The starting design was a 67-residue minibinder against an erythromycin esterase family protein from Streptomycetaceae, possibly just one domain of it.

Target sequence: MGPRAGLERQRLGADRDDSVSAGFTFGQGAFNALDLTDPAEPIRAFRVGPPEPGGNEETLERVSRGDYYLDMRTAPPVARDWLNVVRQTRTIGNAWPVDTEPVRLGSTYDVLIHLHRVRAADRL

Starting binder: QNVDEIVLDVDGDKAKIFVFDENGNEIASSNEFRIDRKRPAMLFAVARFLADSGLISSGFRIRFIRR

Predicted complex (target, then binder):
């Protein structure tokens, strides 16, 4: 595919750019992804269930009843310290199957956003 | 593709969100909506848009443009 065409004005026109790296976790739900187990790589809805014990998502799911975010620059020290331990975290992307990988969330991203439930563009 | 960068483009009290993959292709955008220009409101607007659009990714960059 050719080079990107759609961003030139945004990159050139901003007086001050402000950006953060964001991590995204969720408890459970569905998402659309390319099915890499099928040679045609069709887009399908896939579901993951509740988090495995010992990974980051298990605890993040229990922190609050609502969806939330943490800004690592202002998060309470106890939360930052907990997140600064390497733990398994889901590698959610545009492809199925998904896996987990060891991640130190407290120093990987500026902001962490956690949702309890997600759904594909259609119903779960 | 995977979500790589999300741009929140704010003009006054109005905003649009644009979502790009790792190759810079725009893969989604929002309608214009009213927004509070403060950082918490902007971060949550992005999170809600991703969740409502089913665009799930483990990590991405959020870029804020304010006019």
């Amino acid at each position: 595919m050719g080079p990107r065409a759609g961003l030139e004005r945004q990159r050139l026109g901003a007086d001050r750019d402000d950006s953060v790296s964001a991590g995204f976790t969720f408890g459970q739900g569905a998402f659309n992804a390319l099915d890499l187990t099928d040679p045609a790589e069709p887009i399908r809805a896939f579901r993951v269930g509740p988090p495995e014990p010992g990974g980051n998502e298990e605890t993040l799911e229990r922190v609050s009843r609502g969806d939330y975010y943490l800004d690592m620059r202002t998060a309470p020290p106890v939360a930052r310290d907990w997140l600064n331990v390497v733990r398994q975290t889901r590698t959610i992307g545009n492809a199925w199957p998904v896996d987990t990988e060891p991640v130190r969330l407290g120093s990987t991203y500026d902001v962490l956003i956690h949702l309890h439930r997600v759904r594909a563009a259609d119903r779960l | 593709q995977n979500v790589d960068e999300i741009v929140l483009d704010v003009d006054g009290d109005k905003a649009k969100i644009f979502v790009f993959d790792e190759n810079g292709n725009e893969i989604a955008s929002s309608n214009e909506f009213r927004i509070d220009r403060k950082r918490p409101a902007m971060l949550f607007a992005v999170a809600r848009f991703l969740a409502d659009s089913g665009l799930i990714s483990s990590g991405f960059r959020i870029r804020f443009i304010r006019r």

All structures and effects on binding described here were computed, and none was measured in a laboratory.

The binder's fourth strand lay along a target strand, with F60, I62 and F64 making backbone hydrogen bonds to the target's A22, V20 and D18. In the preceding loop, I56 nestled among target F24, F31, I92 and V118. The binder's helix rested against target Y69, V111 and I113, while binder R39 and R66 formed salt bridges with target D18.

## Round 1: I56A and F60Y

Put simply, I56A with F60Y was predicted to make the binder stick less tightly than the starting design. Where I56 had touched target F24, F31, I92 and V118, alanine reached only F24. Y60 kept its backbone bond to target A22 but no longer packed against it. Lost hydrophobic contact probably mattered, though the swaps were not tested separately.

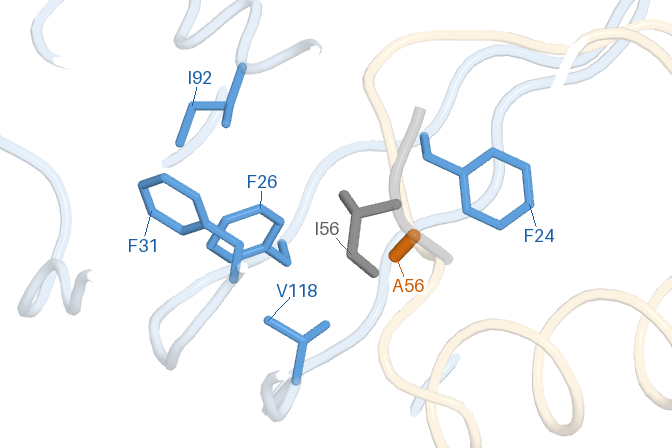
I56A beside target F24, F26, F31, I92 and V118, with the old side chain gray, the new one orange and target residues blue. Each close-up shows one of several predicted models, with close polar atoms joined by dashes; a bond that most other predictions lack is treated as absent in the text.

## Round 2: I62F

Computed against the starting design, I62F was strongly negative for binding. Isoleucine had lain against target V20 and A22. Phenylalanine kept the V20 contact and backbone bond but lost A22, suggesting that a bulky ring fitted poorly where the strands met.

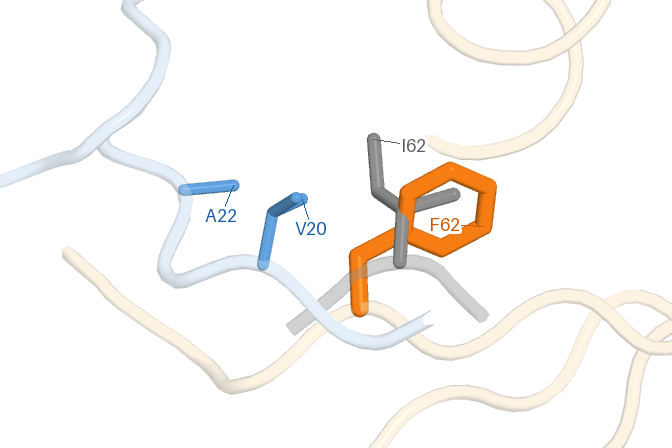
I62F beside target V20 and A22.

## Round 3: F18Y

F18Y in the binder gave a design predicted to bind better than the start. F18, on the second strand, had no steady partner, whereas tyrosine met target L7. Elsewhere, binder E5 and R39 gained salt bridges to target R4 and D71, although P40 and R61 lost contacts. Tyrosine adds only a hydroxyl group, so some of the benefit may have been indirect. F18Y was carried forward.

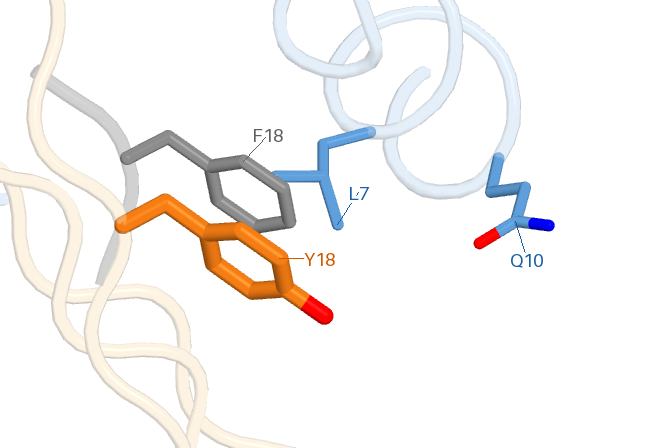
F18Y beside target L7 and Q10.

## Round 4: A51R and F60L

The A51R, F60L variant was modelled as binding less tightly than the best design so far. On the helix, R51 stayed against target L115 and added a salt bridge to target D67. However, L60 lost the ring's packing with target A22 and F24, and binder I62 and F64 lost theirs with target V20. Looser strand packing may have outweighed the new charge pair.

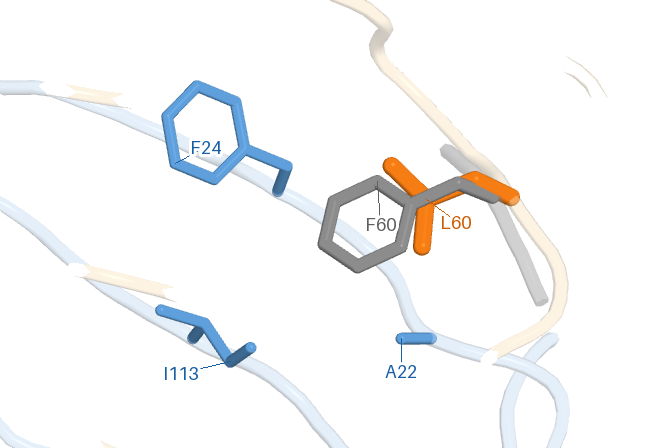
F60L beside target A22, F24 and I113.

## Round 5: G59Y, R63K and F64H

In short, G59Y, R63K and F64H were predicted to weaken binding greatly. On the fourth strand, G59 had grazed the target, R63 had formed a salt bridge with target E8, and F64 had bonded to target D18 while covering V20. The variant could not be placed reliably, so no new contacts were available to explain the result.

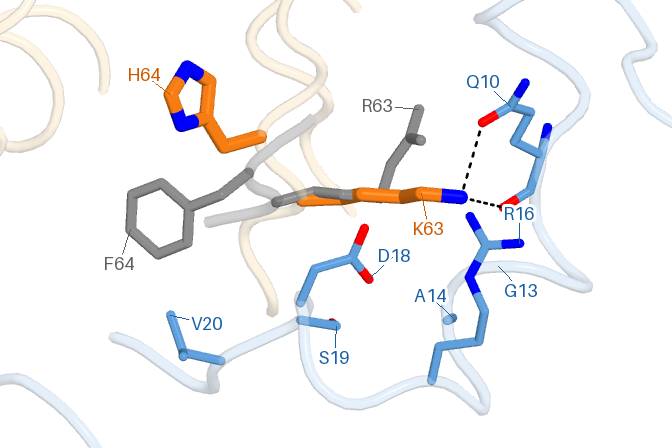
R63K and F64H with target residues including R16, D18, S19 and V20.

## Round 6: Q1M, G24D and R66K

Against the best design so far, the computed outcome of Q1M, G24D and R66K was negative. In the binder's loops, M1 gained a backbone hydrogen bond to target N94 and D24 a salt bridge to target R4. K66 preserved the strand's bridge to target D18. Only binder N2's packing with target N94 disappeared, so the contacts explained little of the decline.

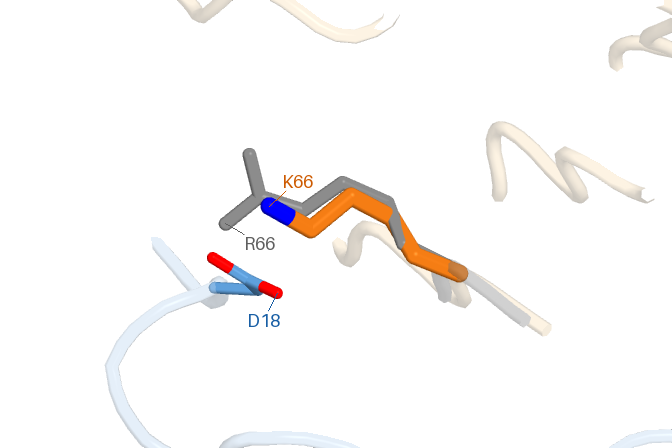
R66K beside target D18.

## Round 7: N2S, P40I and R67D

N2S, P40I and R67D in the binder gave a far poorer predicted partner. S2 let go of target N94, while I40 on the helix made fuller contact with target Y69. At the chain's end, D67 lost a faint contact with target R11. The binder shifted, and its E5 and R39 lost their salt bridges to target R4 and D71, which may have cost more than the helix gained.

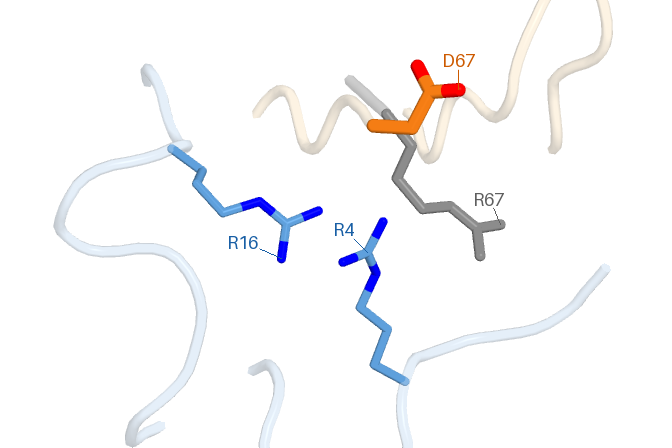
R67D near target R4 and R16, with the old binder laid onto the new pose.

## Round 8: S29K, G54S and I56L

The S29K, G54S, I56L variant was predicted to bind more tightly than the best design so far. G54 had only skimmed the target, but serine hydrogen-bonded to the target's N32 side chain and to the backbone of N32 and A121. L56 kept isoleucine's hydrophobic partners, and position 29, on the third strand, still had no steady contact. Serine's hydroxyl offered a plausible explanation, although it was not isolated. All three swaps were carried forward.

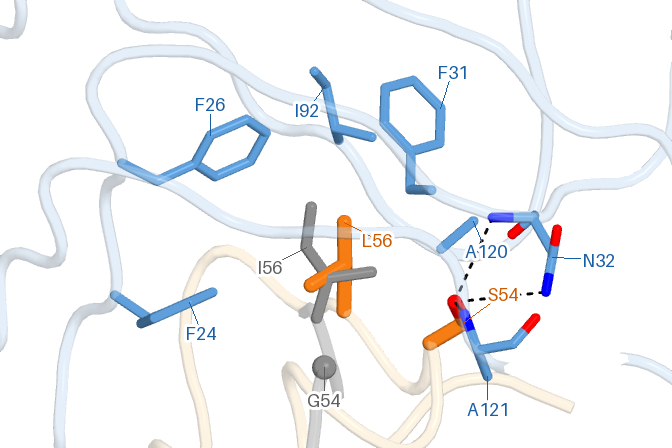
I56L and G54S among target F24, F26, F31, N32, I92, A120 and A121.

## Round 9: D4E and D21E

Put simply, D4E with D21E left predicted binding about where it was. On the first two strands, D4 had made a salt bridge and D21 a backbone hydrogen bond to target R4. Neither glutamate held a steady contact, which suggested that those links contributed little. The swaps were not kept.

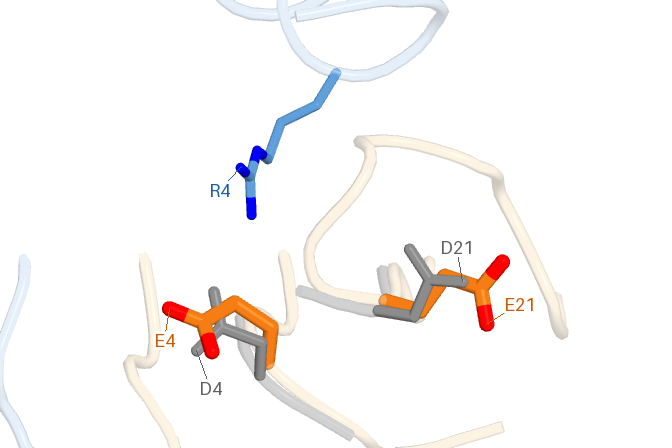
D21E and D4E near target R4.

## Round 10: L43I, F44N and F64K

Computed against the best design so far, L43I, F44N and F64K were strongly negative. On the helix, L43 had touched target Y69, and F44 had spread across target D67, Y68, Y69 and I113. F64 had rested on target D18 and V20. No dependable arrangement emerged for the variant, perhaps because exchanging aromatic rings for polar groups removed too much hydrophobic surface.

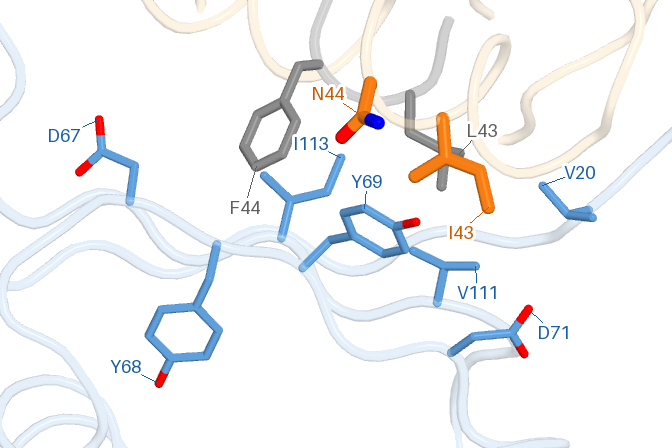
F44N and L43I with target residues including D67, Y68, Y69 and I113.

## Round 11: I62M and I65Q

With I62M and I65Q, the binder was expected to be far poorer. M62 retained its backbone bond to target V20 but packed only against target A22, and Q65 traded target R11 for L12. The binder's neighbouring F60, R61 and F64 also lost contacts, consistent with a loosening along the fourth strand.

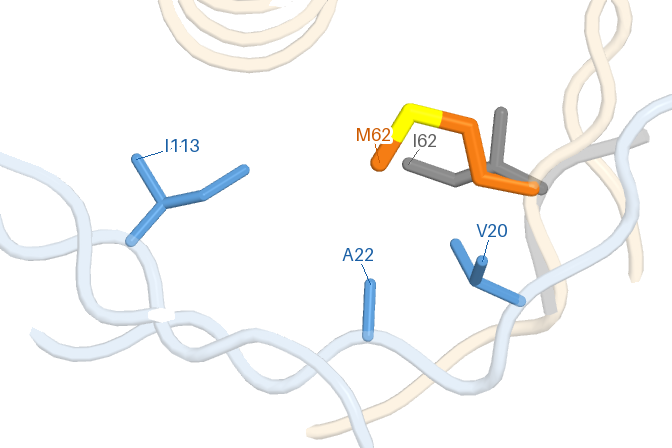
I62M beside target V20, A22 and I113.

## Round 12: I62Y and R66N

The I62Y, R66N variant was modelled as binding far less tightly. Like phenylalanine before it, Y62 held target V20 but lost A22. Uncharged N66 gave up the salt bridge to target D18, and the binder moved on the target. The result again fitted a site unsuited to rings, though the missing charge could also have contributed.

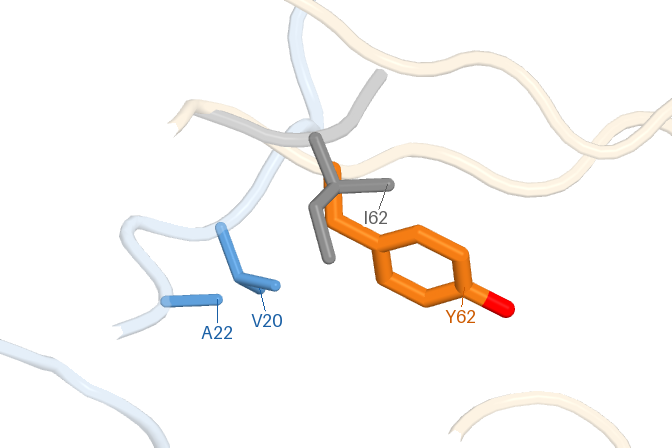
I62Y beside target V20 and A22.

## Round 13: D9E and F44M

In plain terms, D9E with F44M was predicted to make the binder stick more tightly. On the first strand, D9 had scarcely reached target R11, whereas the longer glutamate formed a salt bridge with it and leaned on target L12. M44 kept the helix against target D67, Y68 and I113 while releasing Y69. Binder E5 switched from target R4 to R9 and R16, and binder V7 met target L12. A closer fit to this arginine-rich stretch may have helped, but neither swap was tested alone. Both were carried forward.

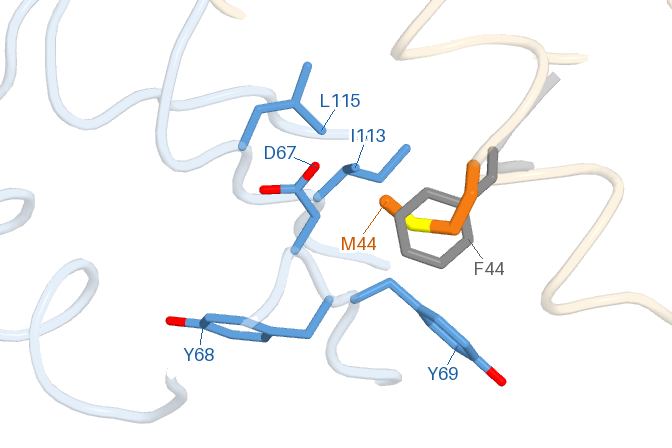
F44M beside target D67, Y68, Y69, I113 and L115.

## Round 14: S54L and S57M

Relative to the best design so far, S54L with S57M had a strongly negative computed outcome. Leucine touched target V118, R119 and A120, but lacked the hydroxyl to maintain serine's hydrogen bonds with target N32 and A121. Position 57, in the same binder loop, remained marginal. Hydrophobic contact seemed a poor substitute for that polar anchor.

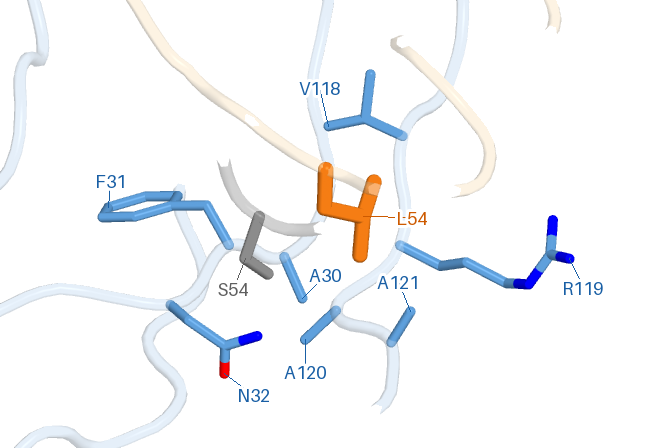
S54L with target residues including N32, V118, R119, A120 and A121.

## Round 15: F20R and R48H

F20R and R48H in the binder made it a much poorer predicted partner. F20, on the second strand, had lain against target R9 and L12, while arginine found no steady contact. On the helix, H48 touched target L115, but replaced the salt bridge to target D67 with a hydrogen bond and lost the bond to target R117's backbone. Binder E5 and V7 lost contacts too. Either swap could have been responsible.

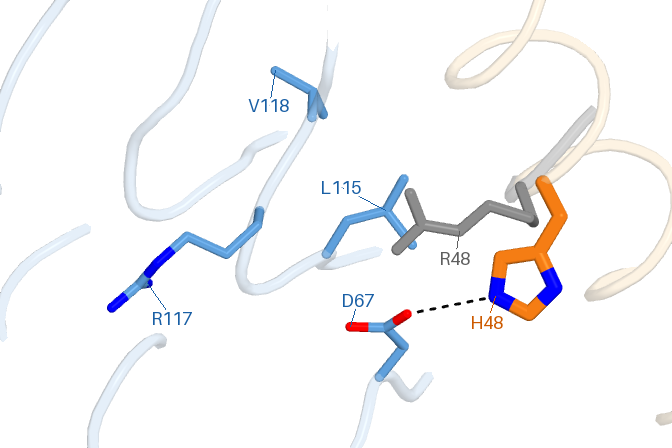
R48H beside target D67, L115, R117 and V118.

## Round 16: F20E and R61M

The F20E, R61M variant was predicted to bind far less tightly. E20 also lost target R9 and L12, and binder E5 and V7 again lost contacts. M61 removed a positive charge near target R16 and stayed against target S19, V20 and S21, but gave up the S19 hydrogen bond. Similar losses with either charge at position 20 suggested that its nonpolar ring mattered.

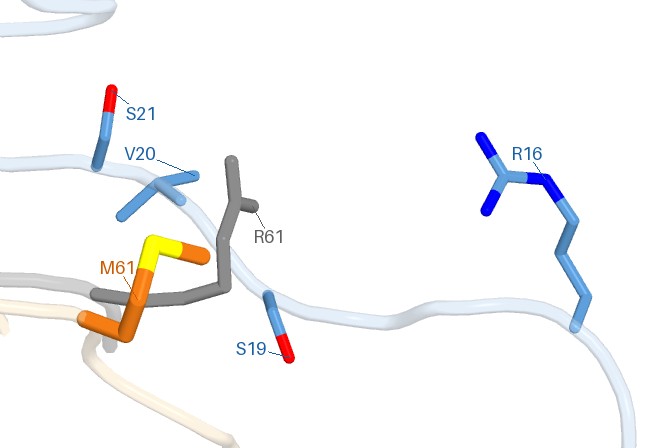
R61M beside target R16, S19, V20 and S21.

## Round 17: E26R, S53D and F64L

Simply put, E26R, S53D and F64L greatly loosened the predicted grip. In a binder loop, R26 gained a salt bridge to target E8. Position 53 on the helix still only brushed target A121, and L64 kept phenylalanine's contacts with target D18. These local changes did not explain the drop, though the helix also lost contacts with target I113, L115 and R117.

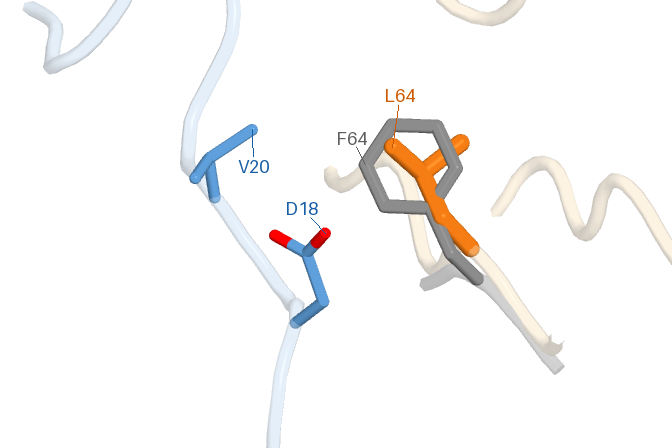
F64L beside target D18 and V20.

## Round 18: Y18F and S54G

Computed against the best design so far, Y18F with S54G was strongly negative. Both swaps restored starting residues. F18 touched target E8 and L12 but lacked tyrosine's hydrogen bond to target R11, while G54 lost the bonds to target N32 and A121. This supported a role for the hydroxyl groups without separating their contributions.

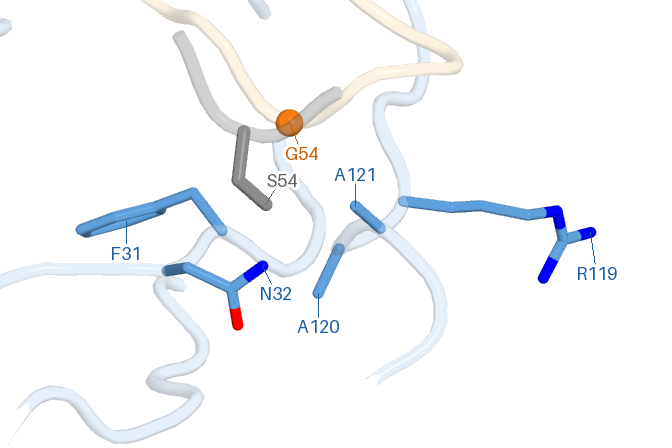
S54G beside target F31, N32, R119, A120 and A121.

## Round 19: V7L and L56M

With V7L and L56M, the binder was expected to be poorer than the best design so far. M56 kept leucine's partners and added target G93. On the first strand, however, L7 lost target L12, and binder E5 and E9 lost their salt bridges. Disturbance of that strand was a plausible cause.

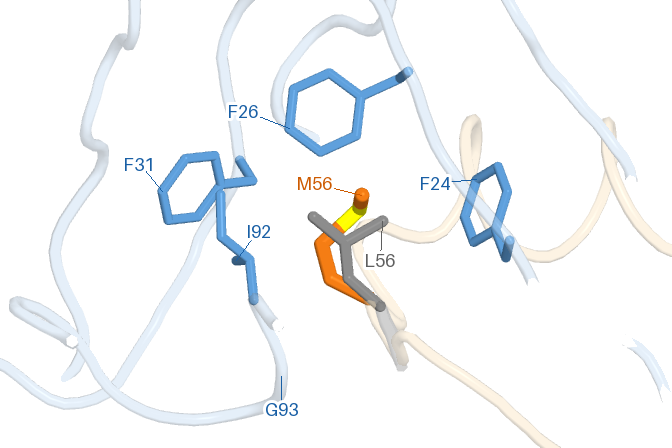
L56M among target F24, F26, F31, I92 and G93.

## What the target wants

The best design overall came from round 13. It carried D9E, F18Y, S29K, F44M, G54S and I56L, had a confidently modelled interface, and was predicted to bind far better than the start.

Final binder: QNVDEIVLEVDGDKAKIYVFDENGNEIAKSNEFRIDRKRPAMLMAVARFLADSSLLSSGFRIRFIRR

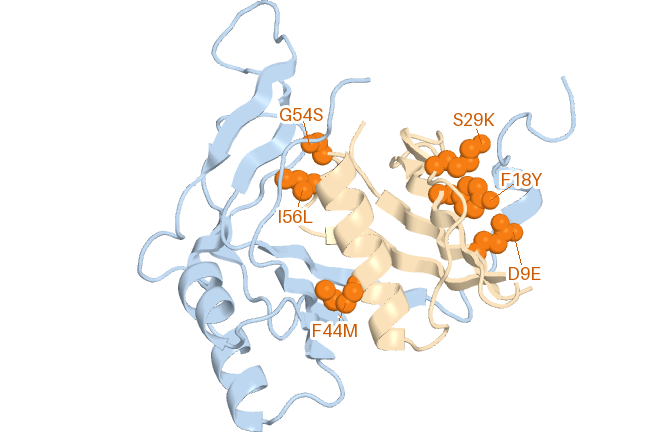
The whole final complex, with the target pale blue, the binder pale orange and side chains that differ from the start as orange spheres.

The predictions favored a binder strand paired with target D18, V20 and A22, carrying phenylalanine at 60 and 64 and isoleucine at 62. The evidence was clearest at 62, where phenylalanine alone was very costly even though the backbone bond survived. In the preceding loop, they favored a small hydrogen-bonding serine at 54 and a branched hydrophobic residue at 56, facing target F24, F26, F31 and I92.

On the helix, the preferred design set hydrophobic L43, M44 and A47 against the target patch around Y69, I113 and L115, with binder R39 and R48 meeting target D18 and D67. Toward the target's stretch from R9 to R16, the predictions favored glutamates at 5 and 9 for the arginines, nonpolar V7 and F20 around target L12, and tyrosine at 18, the only gain shown by a lone swap.

They disfavored rings or methionine at 62, alanine at 56, loss of the hydroxyl at 54, charge at 20 and replacement of F60 or F64. Most of these warnings came from combined swaps and so remain tentative. Several poorer variants gained salt bridges, so a new charge pair was no guarantee of better predicted binding when existing packing or hydrogen bonds were lost.